# A nanobody against primosomal replication protein N

Let's begin with the starting design, a nanobody of 115 residues modelled on a mostly helical surface of primosomal replication protein N from Actinobacillus.

Here was the target: MFSDFPQVIQQKLTVFSPFLEQEVIVKGNLFSQNQKKVSDFIQEITHTAQLLSQQTTEDYADFYATKLLRQFDALNHAVFMLEKADLSAREVFTTSFSFPKNIHALPPARRLNEYRKALRALNEKISWLLEKSYTATNDAEKNTWQLQIEETEYRKMKCQKAIEELEEKLSKI

And here was the nanobody: QVQLQESGGGLVQAGGSLRLSCAVSGITFSDAILYWYRQAPGKQRELVAIISILGFPLYADSAKGRFTISRDNTKNTVYLQMDNLKPEDTAVYYCNALEDDTKYWGQGTQVTVSS

Co-folded model of the target and the binder:
Amino acid sequence: MFSDFPQVIQQKLTVFSPFLEQEVIVKGNLFSQNQKKVSDFIQEITHTAQLLSQQTTEDYADFYATKLLRQFDALNHAVFMLEKADLSAREVFTTSFSFPKNIHALPPARRLNEYRKALRALNEKISWLLEKSYTATNDAEKNTWQLQIEETEYRKMKCQKAIEELEEKLSKI
Amino acid sequence: QVQLQESGGGLVQAGGSLRLSCAVSGITFSDAILYWYRQAPGKQRELVAIISILGFPLYADSAKGRFTISRDNTKNTVYLQMDNLKPEDTAVYYCNALEDDTKYWGQGTQVTVSS
Repeated sequence: MFSDFPQVIQQKLTVFSPFLEQEVIVKGNLFSQNQKKVSDFIQEITHTAQLLSQQTTEDYADFYATKLLRQFDALNHAVFMLEKADLSAREVFTTSFSFPKNIHALPPARRLNEYRKALRALNEKISWLLEKSYTATNDAEKNTWQLQIEETEYRKMKCQKAIEELEEKLSKI
Repeated sequence: QVQLQESGGGLVQAGGSLRLSCAVSGITFSDAILYWYRQAPGKQRELVAIISILGFPLYADSAKGRFTISRDNTKNTVYLQMDNLKPEDTAVYYCNALEDDTKYWGQGTQVTVSS
């Protein structure tokens, strides 16, 4: 089933190596505690991976595989939020664009315009982050920029989806 | 209404490749965990690969090194690239999506690997 997976997950978890002693908060019930060191969260993820590797039934394999992926994504997001706060104290991307507080209160054509502005700002941020990642002088610094790139790309994808949906709606009017 | 539609199955010789696709509608695809399962005749359905919301993949022992799961959130589609196929890979392959603790199943696509 997943017998070699503890070694595979260990390689993937190395992305968190620069943050091992830092505390983060992971909301929900995926872990035994919501707030502890990144190293402690990694230990729980490693335990879930070991449980997955030991399963002989598909129902338990499905359960532990799903749990493992949720745990990994949750920790990745929490470390991203930690690095966003730290980078805000040192080096920050700046833009004149401010996303509306309640975009859904806007008429569809106005919403589309605001999403297009957001998309341009996200593209500018990605370009800025890529330059920071390229000029990084060590792996810890490079990893902090890489985490922001991944989150910003996700936000860009959500923004593009909203644009496509609004363009389709407006073409039918 | 949620729909999952697999495609890309067929007959292929051992050592060959296939790419399965699963188009998903009726859910927020970017918030779903995506799965590929397979079921050979007379056997239990087994998990082959899973990919997280952020794109982190997991593979069963039978698939690792040969299969690649990927997702395209702009097309609401999950893929399974299958390389170096073996006769024991012959099965009906199903995609599955988990959104808001609800699992949705596809109809399946037949993959047949001849020796």

Residues are numbered sequentially along each chain, not by an antibody scheme. All structures and binding effects were computed rather than measured, so they may be mistaken.

The binder's CDR2 laid Phe56 and Leu58 on a hydrophobic patch around the target's Phe5, Leu69 and Phe72, while binder residues 52 to 54 hydrogen-bonded to target Asp73. CDR1 and CDR3 met a polar stretch, the target's Asp62, Thr66 and Arg70, and the framework lay against the target's N-terminus. Each new design was made from the best so far, which I'll call the baseline.

## CDR2 and the hydrophobic patch

The first design, F56M+L58I, was predicted to bind more tightly than the start. Met56 kept the target's Lys12, Leu69 and Phe72 but let go of Ile9, while Ile58 traded target Leu68 for Phe2. A flexible methionine beside a differently branched neighbour may have fitted the patch better, though neither can take sole credit. The pair became the baseline.

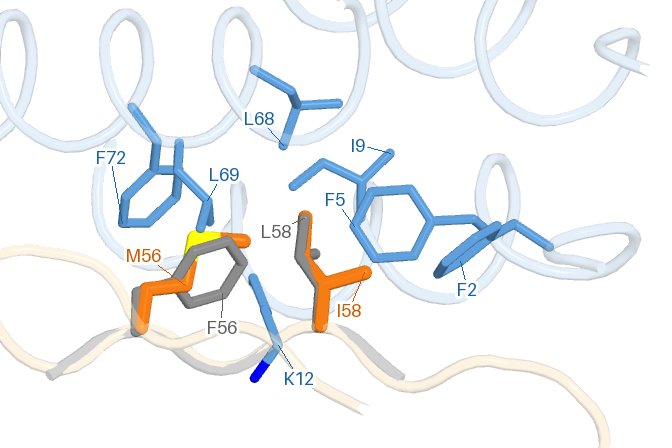
F56M+L58I, with old side chains in gray, new ones in orange, and target residues including Phe2, Lys12 and Leu69 in blue. These views use one predicted model apiece and draw its polar contacts as dashes; the text follows the consensus of the predictions, so the two can differ.

Under M56L+I58V, the computed affinity moved downward. Leu56 touched the same residues as methionine, but Val58, one carbon shorter, no longer reached target Ala65. That suggests an underfilled patch, and the baseline stayed.

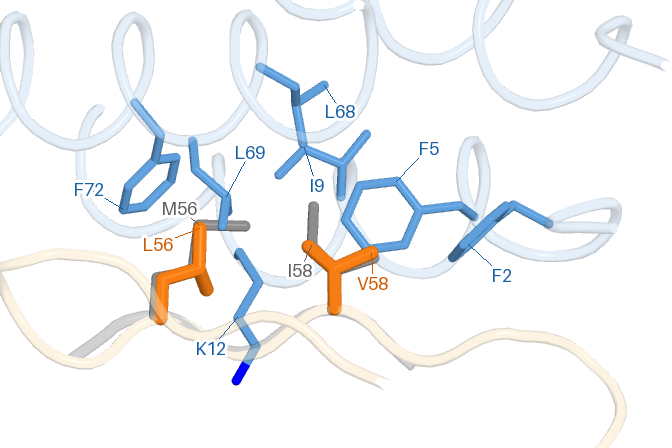
M56L+I58V beside target Phe2, Phe5, Lys12, Leu69 and Phe72.

With I33E+M56W, predicted binding weakened. In CDR1, Glu33 still lay against target Arg70 and added a salt bridge to it, while Trp56 spread onto the target's Phe5, Ile9 and Leu68. Those gains don't explain the result. Burying a charge or accommodating a bulky ring may have carried a cost, and binder Asp61 also came close to the like-charged target Asp4. Both substitutions were dropped.

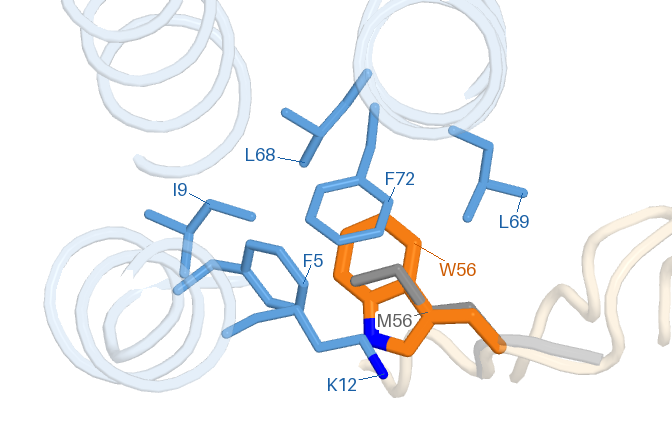
M56W among target Phe5, Ile9, Leu68 and Phe72, with the old binder laid onto the new pose.

## The polar stretch and the target's Asp73

The Y35W+I53L+L54Y variant was expected to bind far less tightly than the baseline. Tyr35 in CDR1 had hydrogen-bonded to target Thr66; tryptophan bonded to Asp62 instead, and binder Ile33 came off target Arg70. In CDR2, Leu53 preserved its backbone hydrogen bond to target Asp73, but Tyr54 merely rested against that residue. The larger rings may have disturbed both polar sites, and nothing was kept.

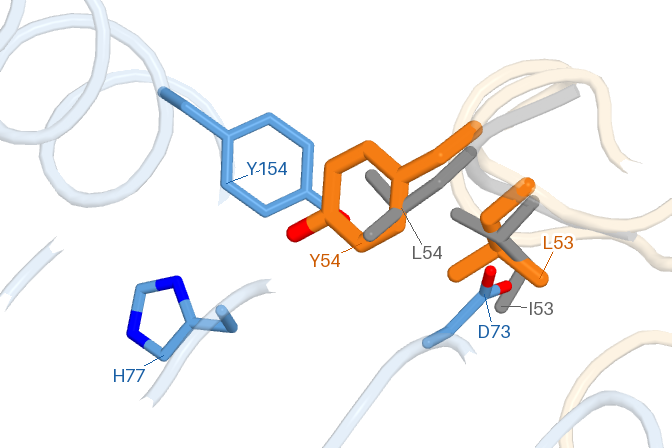
I53L+L54Y near target Asp73, His77 and Tyr154, with the old binder laid onto the new pose.

Under Y35Q+D101G, the modelled affinity fell. Gln35 lost the bond to target Thr66 and only grazed Asp62, while Gly101 in CDR3 gave up the salt bridge to target Arg70. Either loss could have mattered, and the baseline stood.

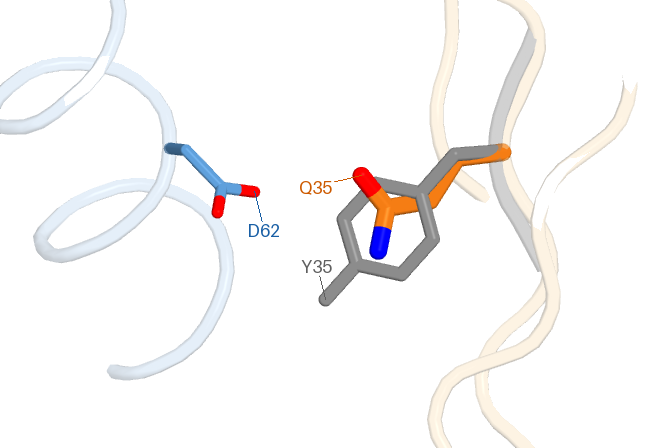
Y35Q beside target Asp62, with the old binder laid onto the new pose.

With I51Q+L54K, predicted binding weakened sharply. This design could not be placed reliably on the target, so there were no new contacts to read. Ile51 had only brushed target Leu69, whereas Leu54 had held Asp73. Position 51 usually faces a nanobody's core, so a polar glutamine might have unsettled CDR2. The design was set aside.

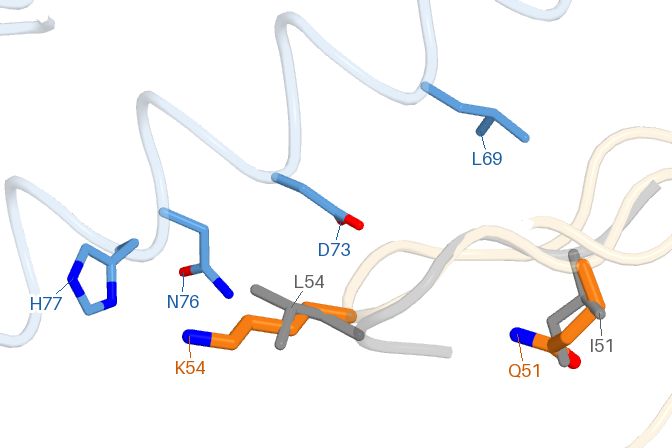
I51Q+L54K laid onto the earlier design's pose, near target Leu69, Asp73, Asn76 and His77.

The I53P+L54R variant was predicted to bind about as tightly as the baseline. Proline has no backbone NH, and position 53 lost its hydrogen bond to target Asp73. Arg54 kept leucine's contacts there and also touched and hydrogen-bonded to target His77. Loss and gain may have cancelled, or both may have been small. The baseline was unchanged.

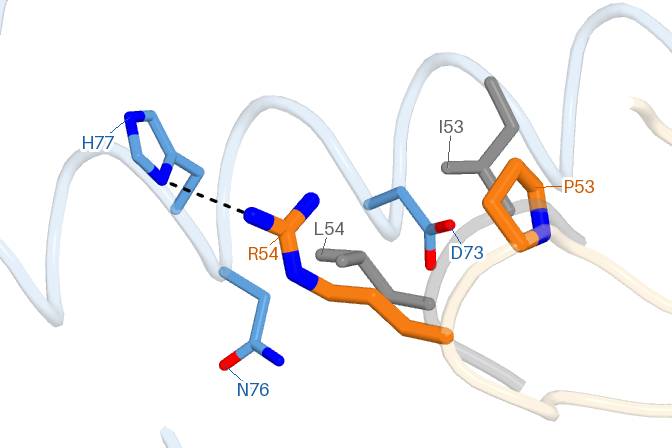
I53P+L54R beside target Asp73, Asn76 and His77.

## Around the target's Leu69 and Arg70

Under Y35V+I58L+L98I, the computed affinity dropped. Val35 made no lasting contact, leaving target Thr66 without its tyrosine partner, and Leu58 lost the target's Phe2 and Ala65. Ile98 in CDR3, like the leucine before it, only skimmed target Thr66 and Arg70. The first two substitutions therefore seem the likelier causes, and none went forward.

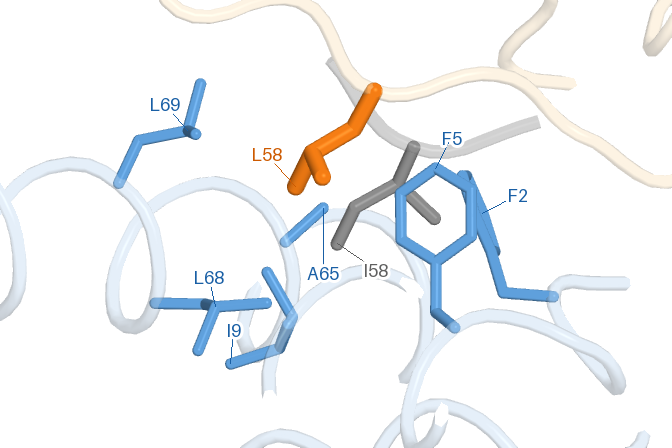
I58L among target Phe2, Phe5, Ala65 and Leu69.

With I50V+P57T+D100G, predicted binding improved. In CDR2, Val50 stayed on target Leu69 and Thr57 remained at the fringe. In CDR3, Asp100 had lacked a steady partner, but Gly100 made a backbone hydrogen bond to target Arg70, which lost its salt bridge with binder Asp101. Meanwhile, binder Ile58 gained the target's Leu52 and Leu68. Perhaps glycine freed the loop while the CDR2 substitutions let the binder settle onto the patch. All three entered the baseline.

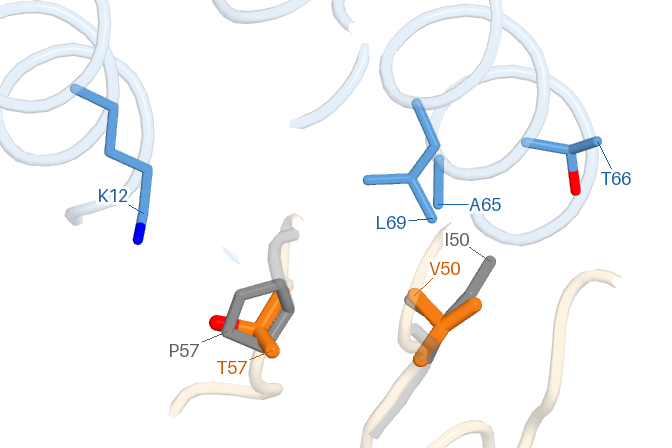
I50V+P57T near target Lys12, Ala65, Thr66 and Leu69.

The Y35F+I58K variant was expected to bind much less tightly than this baseline. No dependable pose emerged, so we can only reason from chemistry. Phenylalanine lacked the hydroxyl for bonding to target Thr66, and lysine would have put a charge where isoleucine had been surrounded by hydrophobic side chains. Neither was retained.

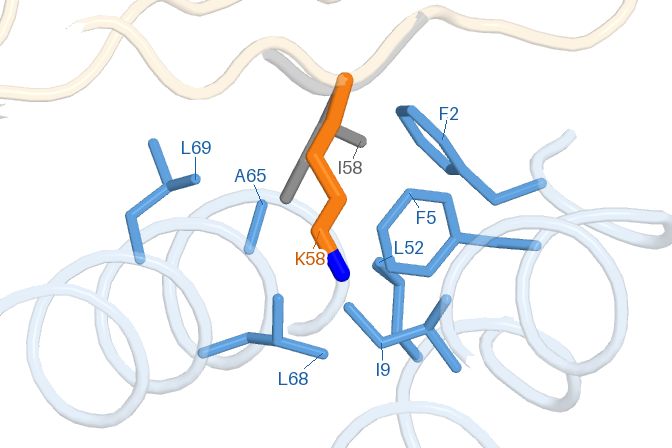
I58K laid onto the earlier design's pose, among target Phe2, Phe5, Leu52, Leu68 and Leu69.

Under I51F+G100D, the modelled affinity moved steeply downward. Restoring Asp100 removed the backbone bond to target Arg70, although binder Asp101 regained its salt bridge and Met56 picked up target Phe5 and Ile9. Phe51, like isoleucine, scarcely met target Leu69. These contacts don't account for so large a fall. Since the design containing I51Q also fared very poorly, Ile51 may have supported the loop from within. The baseline stayed.

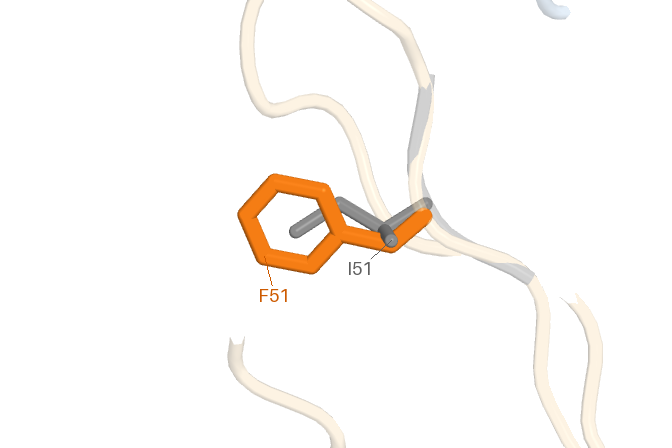
I51F, with no target residue close enough to be drawn.

## Along CDR2 and across to CDR3

With I53Y+L54I+Y59W, predicted binding weakened. Tyr53 and Ile54 both touched target Asp73, but neither kept its backbone hydrogen bond. Ile54 added the target's Phe72 and Asn76, and Trp59 reached Phe5 and Val8, where tyrosine had only grazed Phe2. The extra packing apparently did not repay the lost bonds, and the design was dropped.

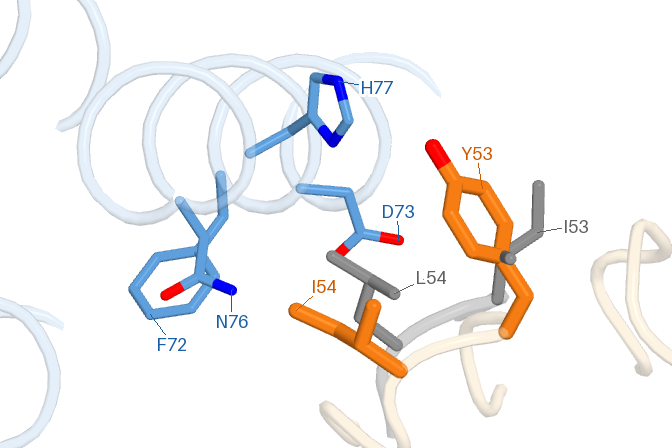
I53Y+L54I beside target Phe72, Asp73, Asn76 and His77.

The M56E+L98Y variant was computed to bind less tightly than the baseline. Glu56 kept methionine's neighbours and formed a salt bridge with target Lys12, while Tyr98 settled against target Thr66. However, binder Gly100 lost its bond to target Arg70, and binder Glu46 parted from target Glu58. A carboxylate beside the target's Leu69 and Phe72 may have been costly to desolvate, or tyrosine may have displaced CDR3. Neither went forward.

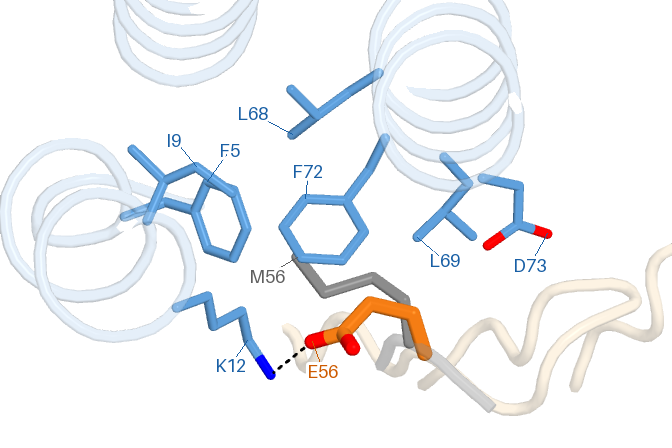
M56E near target Lys12, Leu69, Phe72 and Asp73.

Under I53P+K103R, the predicted affinity moved upward. In CDR3, Arg103 kept lysine's salt bridge to target Asp62 and added a hydrogen bond to Thr66, as its broad guanidinium group allows. Pro53 again gave up a bond to target Asp73. Arginine is the more plausible source of the gain, but it was never tested alone. Both joined the baseline.

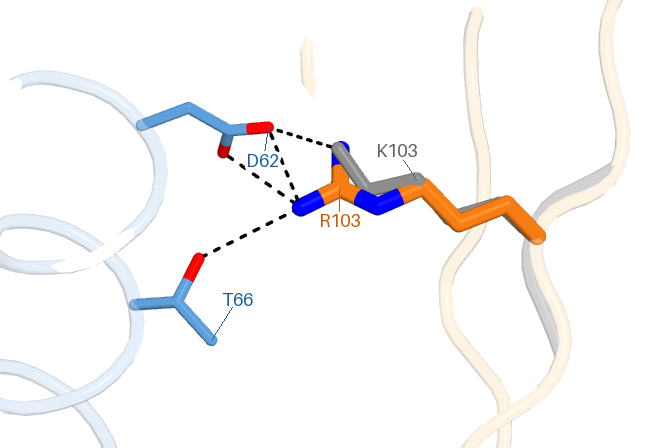
K103R beside target Asp62 and Thr66.

With M56V+Y59F, modelled binding weakened. Val56 still touched the target's Lys12, Leu69 and Phe72, and Phe59 remained marginal at target Phe2, but binder Ile58 lost target Leu68. A short, branched residue at 56 may have shifted how CDR2 sat, though the contacts offer little to go on. The baseline stood.

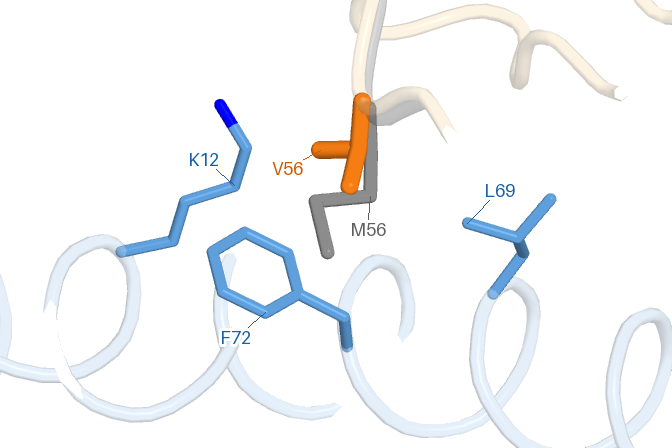
M56V near target Lys12, Leu69 and Phe72, with the old binder laid onto the new pose.

## The whole interface

The best design therefore carried I50V+I53P+F56M+P57T+L58I+D100G+K103R. Its interface was modelled with confidence, and it was predicted to bind far more tightly than the start.

Here was its sequence: QVQLQESGGGLVQAGGSLRLSCAVSGITFSDAILYWYRQAPGKQRELVAVISPLGMTIYADSAKGRFTISRDNTKNTVYLQMDNLKPEDTAVYYCNALEGDTRYWGQGTQVTVSS

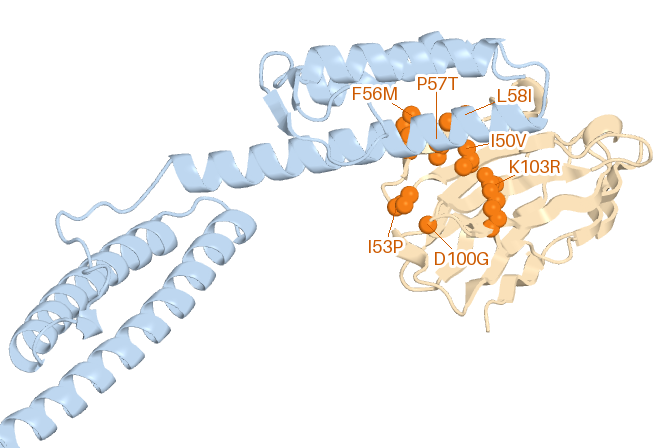
The final complex, with the target in pale blue, the binder in pale orange, and side chains that differ from the start as orange spheres.

So what did this target want? On its hydrophobic patch, the predictions favored uncharged side chains of a particular shape: isoleucine at binder position 58 and flexible methionine at 56, with Val50 alongside. On its polar stretch, they favored the binder's Tyr35 and Arg103 as partners for target Thr66, Tyr37 and Arg103 for target Asp62, and the backbone of Gly100 for target Arg70. Binder Ser52 and the backbone of Leu54 held target Asp73, while position 53 could accept proline. The framework's Leu47, Ala60, Asp61 and Lys64 held the target's N-terminus, though they were never varied.

Because substitutions always came in groups, the cautions are inferences. The predictions favored keeping the binder's Tyr35 and Ile51, preserving the backbone bond at 54, and avoiding charge or a poorly matched size at 56 and 58. An added salt bridge or a larger ring was not, in itself, a sign of tighter predicted binding.